Target, the terminase large subunit gp17-like C-terminal domain-containing protein: MSQFDTTKMDVFAGLDVGYKDPTAMCVIAYDWDEDKYYLLDEYFDAEKTTEQHAAQIQRLIDRWDIDFIYIDSAAQQTRFDFAQNYDITTINAKKSVLDGIGHVSSLVDNDKLYVDQQAKETLICLEAYQWDPNPNLMKERPKHDRASHMADALRYALYSFETASISF

Starting minibinder: HTPEERARAKRRKRIRNYLGRIGRSIKHFLLIVAQELAYLEANPEKGGDNLAEQVAQIIARAGEALVKRLEKIQAVDDAEVEEERRAQ

Here is the predicted structure of the unmutated complex.
Amino acid sequence: MSQFDTTKMDVFAGLDVGYKDPTAMCVIAYDWDEDKYYLLDEYFDAEKTTEQHAAQIQRLIDRWDIDFIYIDSAAQQTRFDFAQNYDITTINAKKSVLDGIGHVSSLVDNDKLYVDQQAKETLICLEAYQWDPNPNLMKERPKHDRASHMADALRYALYSFETASISF
Amino acid sequence: HTPEERARAKRRKRIRNYLGRIGRSIKHFLLIVAQELAYLEANPEKGGDNLAEQVAQIIARAGEALVKRLEKIQAVDDAEVEEERRAQ
């Protein structure tokens, strides 16, 4: 993973938790001066206990001093359990899938998103977005199904972070 | 652009960034508290025997996160103000 000095950046994450399905997390820093996003790290694994996933999530929080974690708004019991049992606070992601996909695509098209070359699951996800943006087709292919979980995590992060800003 | 114009633009951007980060932090505090309360309202079986204590803990945890973040934001702004002072 690249070495970034994130002390002057907002560091946030998107999280899509699964039991049989993969758990996907992406760690992103926003540079307020350059108005650019840097995807710094990721976690992607399946068939782990909630405790095992929480341990890896905590590792990323500690490594990057993550400020905000956005989680699927439908996963409310998971959000509650993470806060109560593992001291992992998460924030409901914005619900609009199409607006979120559009936002991520816009960031990529405008060269506003840098992705660390070691973030392989994120790179696969972004390639799938550019090649086949139809979410239903992604769910029906093993490689695209795997990419859909990271794509959801990426959407949760980037769309929710952007819509949380307050303009002056 | 003159050096004076660049200095004014940099100061204005620093102030906008500071206020934007503060605003986002406050919004996230409110979202965290509201979503946890909404979850308990929708799932009353998750409420404990001492609901007031449970609510206080929700607010306290979100408040601790807010304070930690506000301190981080202030440290960054203090460093930037010092850089501006040394450049004069």

All structures here are computed, and the effect of each substitution is inferred from a model's assessment of the interface rather than measured.

With the starting design as the template, what happens when the binder takes H28F in helix 1 and K72D in helix 2?

Prediction: Computed affinity decreases. F28 still packs against target F68 and I91 but loses histidine's contact and hydrogen bond with target Y70. K72 forms salt bridges with target D65 and D67, whereas D72 puts a negative charge beside D65. Repulsion is a plausible cause, though either substitution could contribute.

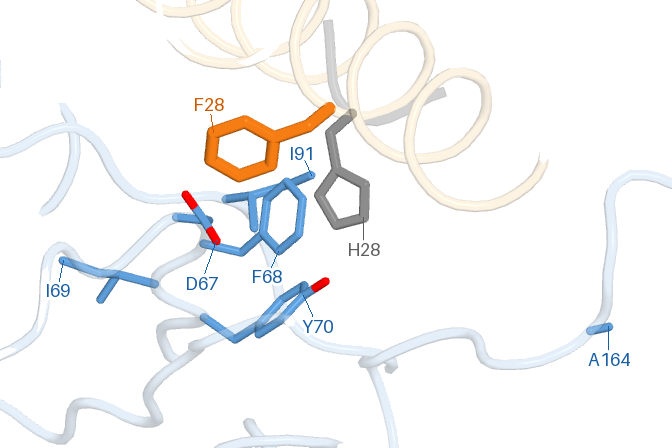
H28F beside target F68, Y70 and I91, with the old side chain in gray, the new one in orange and target residues in blue. Throughout, dashed lines are the polar contacts of just the one model drawn; the text counts only contacts that most of the models share.

How does a variant with R24H, K27Y and H28W, all in helix 1, compare?

Prediction: Predicted affinity is about the same. H24 gives up arginine's salt bridge with target D10 but hydrogen-bonds to target A164 and S165. Y27 keeps contact with target A164 while losing a hydrogen bond to the T163 backbone. W28 preserves the bond to target Y70 and also reaches F161. Gains and losses may cancel, and the template stays.

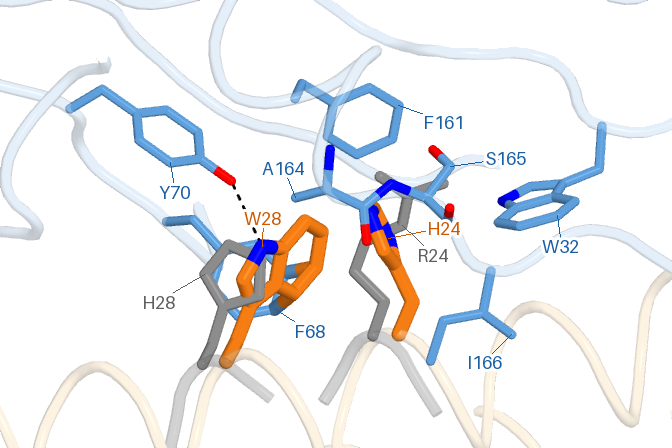
R24H and H28W among target F68, Y70, F161, A164 and S165.

What follows from N17F and E36D in helix 1, with K68V in helix 2?

Prediction: There is little change in expected affinity. F17 rests on target W32 as asparagine does, but cannot hydrogen-bond to target D33. The shorter D36 maintains the salt bridge with target R79, while V68 drops the one with target D65. Neither lost bond appears essential.

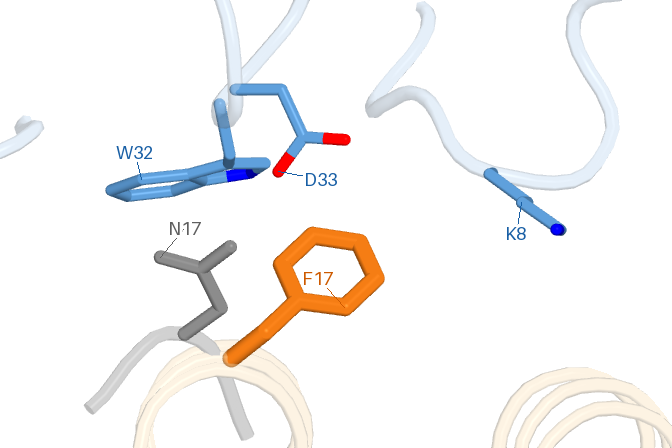
N17F near target W32 and D33.

What if helix 1 carries Y18F and H28N?

Prediction: Modelled affinity holds steady. Neither ring at binder position 18 makes lasting contact with the target. N28 packs less against target Y70, but its amide supplies the hydrogen bond and still lies against target F68 and I91, so a smaller polar residue seems adequate.

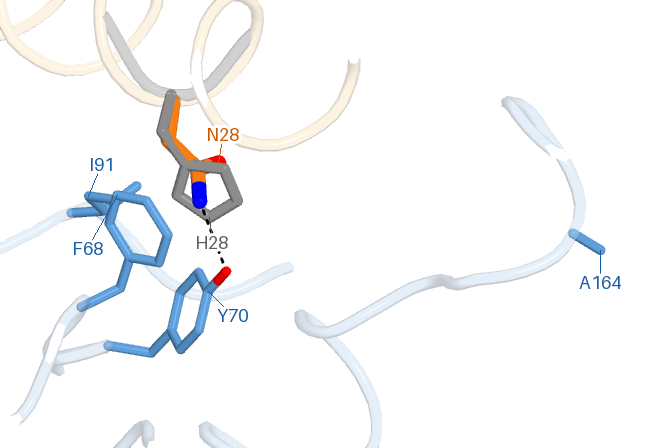
H28N beside target F68, Y70 and I91.

And if H28N is paired with Q35E, farther along helix 1?

Prediction: Again, predicted affinity hardly moves. E35 trades several of glutamine's hydrogen bonds for a salt bridge with target R79, while binder E36 loses its own, so the charge pair simply changes hands. N28 lacks the bond to target Y70 here, suggesting that it is dispensable.

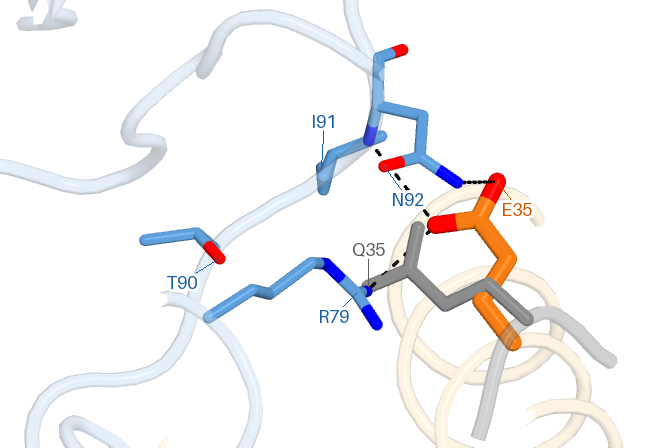
Q35E near target R79, T90, I91 and N92.

What is the effect of K27Y in helix 1 with A79E in helix 2?

Prediction: Computed affinity increases. K27 touches target A164 and hydrogen-bonds to the T163 backbone; Y27 instead spreads across target A164, S165 and I166. E79 only grazes target K8, where alanine has no steady contact. The broad ring lying on this loop is a likely contributor, but it is not tested alone, and the earlier variant containing it shows no gain. Both substitutions enter the template.

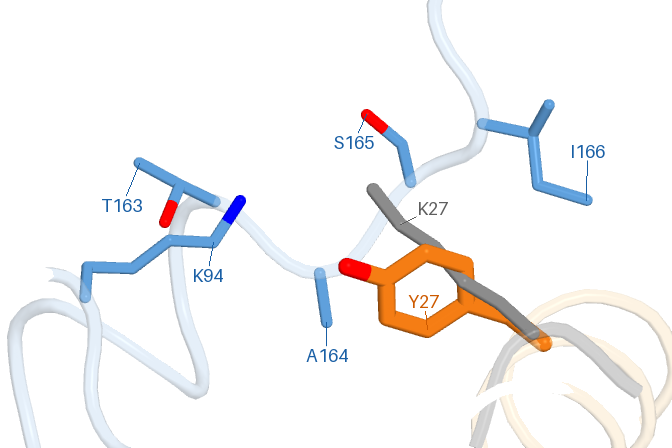
K27Y beside target T163, A164, S165 and I166.

How does this template respond to L19R in helix 1 and K72R in helix 2?

Prediction: Its expected affinity is essentially unchanged. R19 adds a hydrogen bond to the backbone of target F168, where leucine has no persistent contact in this template. R72 retains the salt bridge with target D67 but not D65. Keeping a positive charge by these aspartates may be enough.

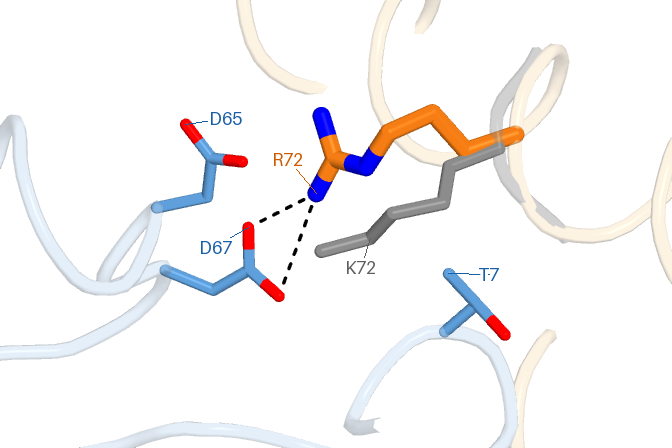
K72R near target D65 and D67.

What about Y39L in helix 1 with K72Y in helix 2?

Prediction: The pair decreases predicted affinity and is set aside. Y39 covers target Q76, Q77 and F80 and hydrogen-bonds to Q77, whereas L39 touches only R79 and F80. Y72 exchanges both of lysine's salt bridges for hydrogen bonds to target D10 and the M9 backbone. Losing the ring, the charge or both could be responsible.

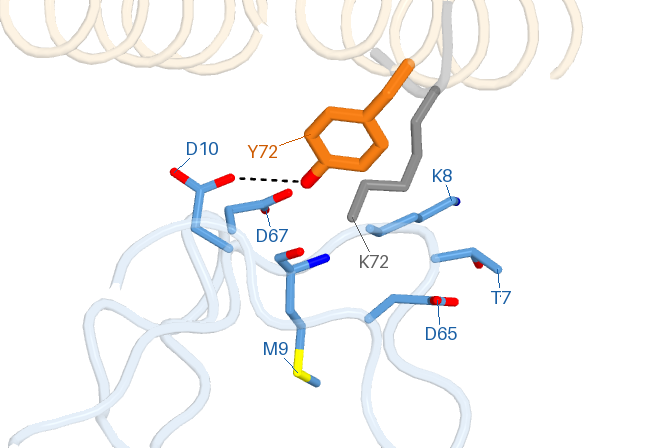
K72Y among target M9, D10, D65 and D67.

What results from H28N in helix 1 and V76A in helix 2?

Prediction: Modelled affinity stays level. N28 takes over histidine's hydrogen bond to target Y70. A76 still meets target K8, so valine's extra bulk appears to add little there.

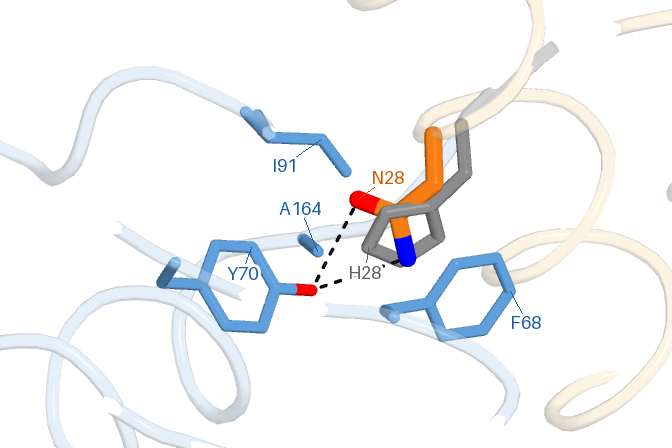
H28N near target F68, Y70 and I91.

How do Y27F, H28N and Y39F act together on helix 1?

Prediction: They leave computed affinity much as it is. F27 covers the same target residues as tyrosine, A164 through I166, and N28 bonds to target Y70. F39 retains the packing on target Q76, Q77 and F80 without the hydrogen bond to Q77. Neither tyrosine hydroxyl seems necessary.

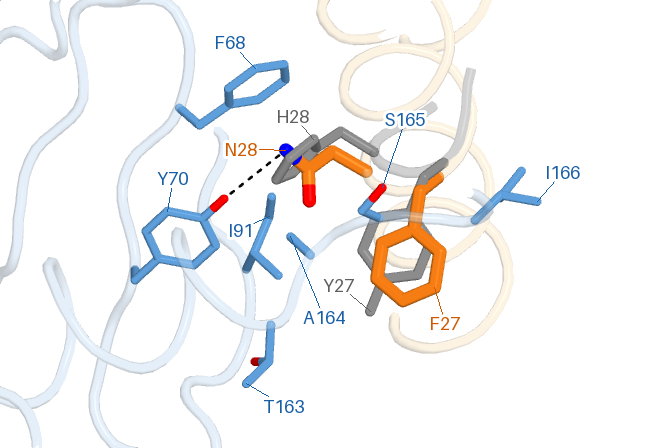
H28N and Y27F beside target F68, Y70, I91 and A164 through I166.

What happens with just H28N and Y39F?

Prediction: No clear shift in predicted affinity appears. N28 behaves as before, while F39 loses contact with target Q77 altogether but stays on Q76 and F80. Those two may be the ring's more useful partners.

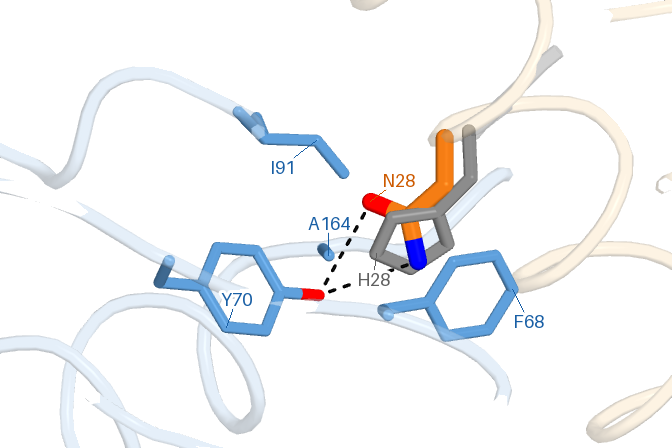
H28N with target F68, Y70, I91 and A164.

What comes of K13P and L30M in helix 1, plus E79L in helix 2?

Prediction: Expected affinity is similar to the template's. P13 abandons lysine's packing and hydrogen bond with target D33. M30 merely brushes target I166, which leucine does not steadily reach, and L79 swaps a faint contact with target K8 for one with T7. These positions look peripheral, although proline generally strains a helix.

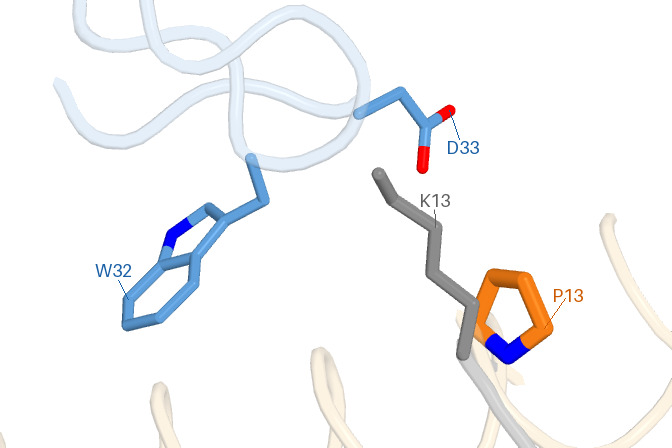
K13P near target W32 and D33.

How does the binder fare with K13V in helix 1 and K72F in helix 2?

Prediction: A decrease in modelled affinity leaves the template in place. V13 scarcely reaches target D33. F72 packs against target T7 and K8 in place of the salt bridges with D65 and D67. Since the preceding variant tolerates losing K13, the missing charge at 72 is the likelier cause.

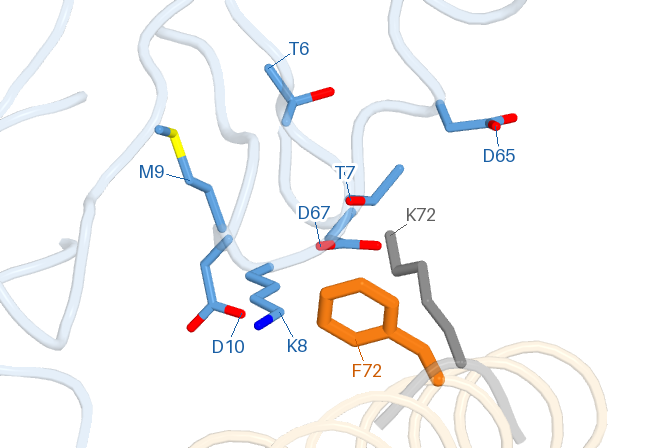
K72F among target T7, K8, D65 and D67.

What does R24P in helix 1 do alongside E80V in helix 2?

Prediction: Predicted affinity decreases. R24 packs on target W32 and F161 and hydrogen-bonds to the F161 backbone; P24 only skims target A164 through I166. Binder K13 and N17 also lose hydrogen bonds to target D33. V80 removes a like charge near D33, which should help if anything, so lost packing and a proline within the binding helix are the more plausible explanation.

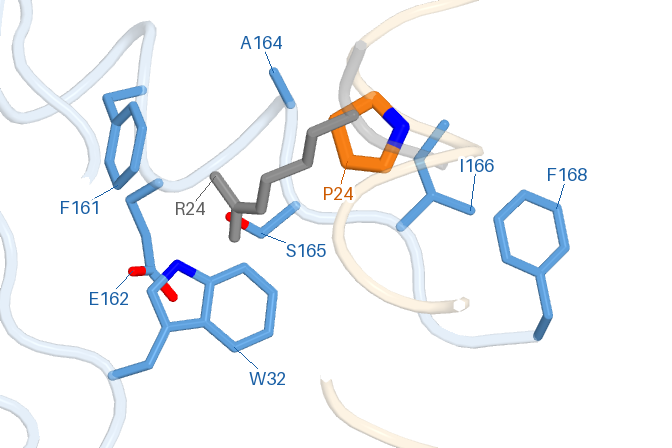
R24P near target W32, F161, A164, S165 and I166.

What if helix 1 takes R24W and H28M?

Prediction: This variant decreases computed affinity and is not kept. W24 contacts target F68 and F161 but loses W32 and the backbone hydrogen bond. M28 packs like histidine without bonding to target Y70. Other variants tolerate similar losses, so the contacts do not fully explain the result.

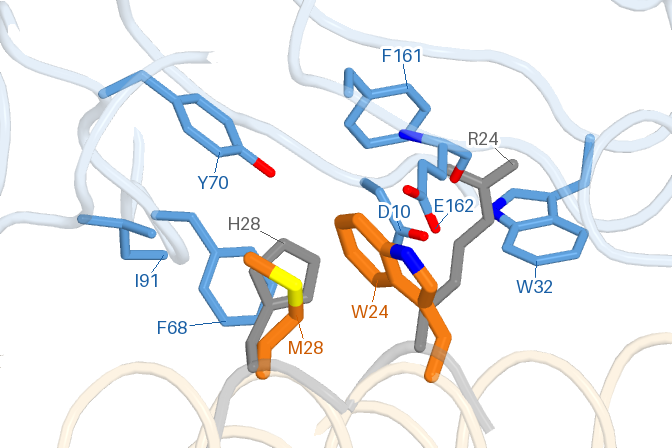
R24W and H28M among target W32, F68, Y70, I91 and F161.

How do R24I and Q35V, both in helix 1, compare with the template?

Prediction: Expected affinity is roughly equal. I24 lacks arginine's hydrogen bond but packs widely, on target W32, F68, A164, S165 and F168. V35 loses the bond to the target N92 backbone and makes only glancing contacts. Nonpolar packing at 24 may make up for the missing polar contacts.

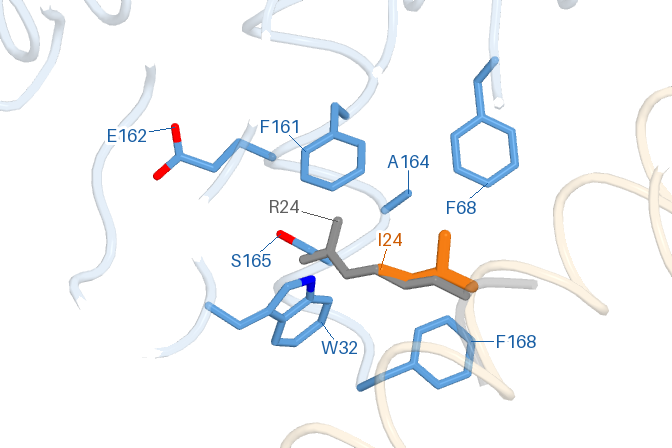
R24I among target W32, F68, A164, S165 and F168.

What is the outcome of H28N and E36H in helix 1, with N50E in helix 2?

Prediction: Modelled affinity increases, and all three substitutions join the template. N28 matches histidine's contacts with target F68, Y70 and I91. H36 gives up the salt bridge with target R79 for light contact with R79, F80 and A83, and neither residue at 50 steadily touches the target. Elsewhere, binder K46 leaves target F80 to hydrogen-bond with Q77. H28N brings no gain in earlier variants, which points toward the other substitutions or the combination, but the contacts offer no clear reason.

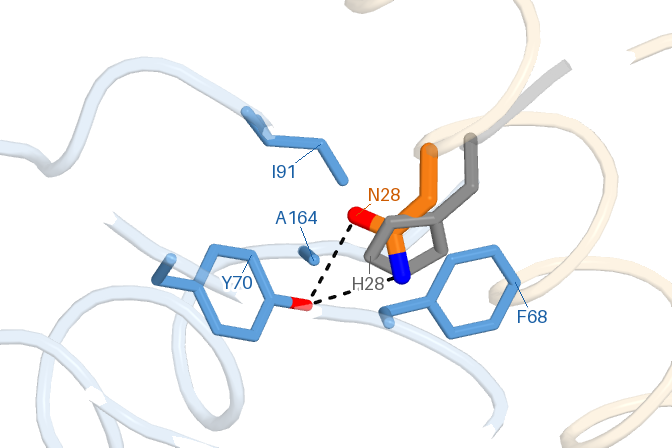
H28N alongside target F68, Y70, I91 and A164.

The best design carries K27Y, H28N, E36H, N50E and A79E, and its predicted affinity is far higher than the starting design's: HTPEERARAKRRKRIRNYLGRIGRSIYNFLLIVAQHLAYLEANPEKGGDELAEQVAQIIARAGEALVKRLEKIQAVDDEEVEEERRAQ

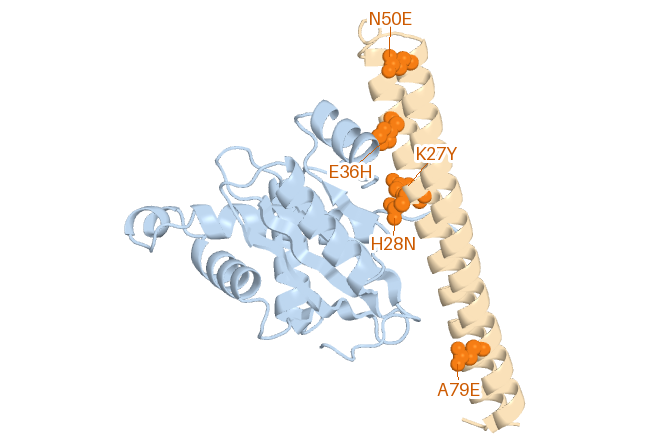
The final complex, with the target in pale blue, the binder in pale orange and side chains that differ from the start as orange spheres.

Against this target, the predictions favor a first helix that combines aromatic packing with polar contacts. Binder position 27 suits tyrosine or phenylalanine on target A164 through I166, and position 39 suits either ring on target Q76 and F80. Position 28, against target F68, Y70 and I91, favors a side chain able to hydrogen-bond, such as asparagine or histidine. Position 24 accepts arginine, histidine or isoleucine near target W32, F161 and A164. Binder L31 and I32, never varied, supply nonpolar packing on target I91.

In helix 2, the predictions favor lysine or arginine at 72, facing target D65 and D67. Binder R69 adds salt bridges to target D10 and D67, while L51, Q54 and I58 lie on target F80, though none of these is tested. The models argue against acidic or aromatic residues at 72 and proline at 24. Tryptophan at 24, phenylalanine or methionine at 28, and leucine at 39 also warrant caution, although each appears only alongside another substitution.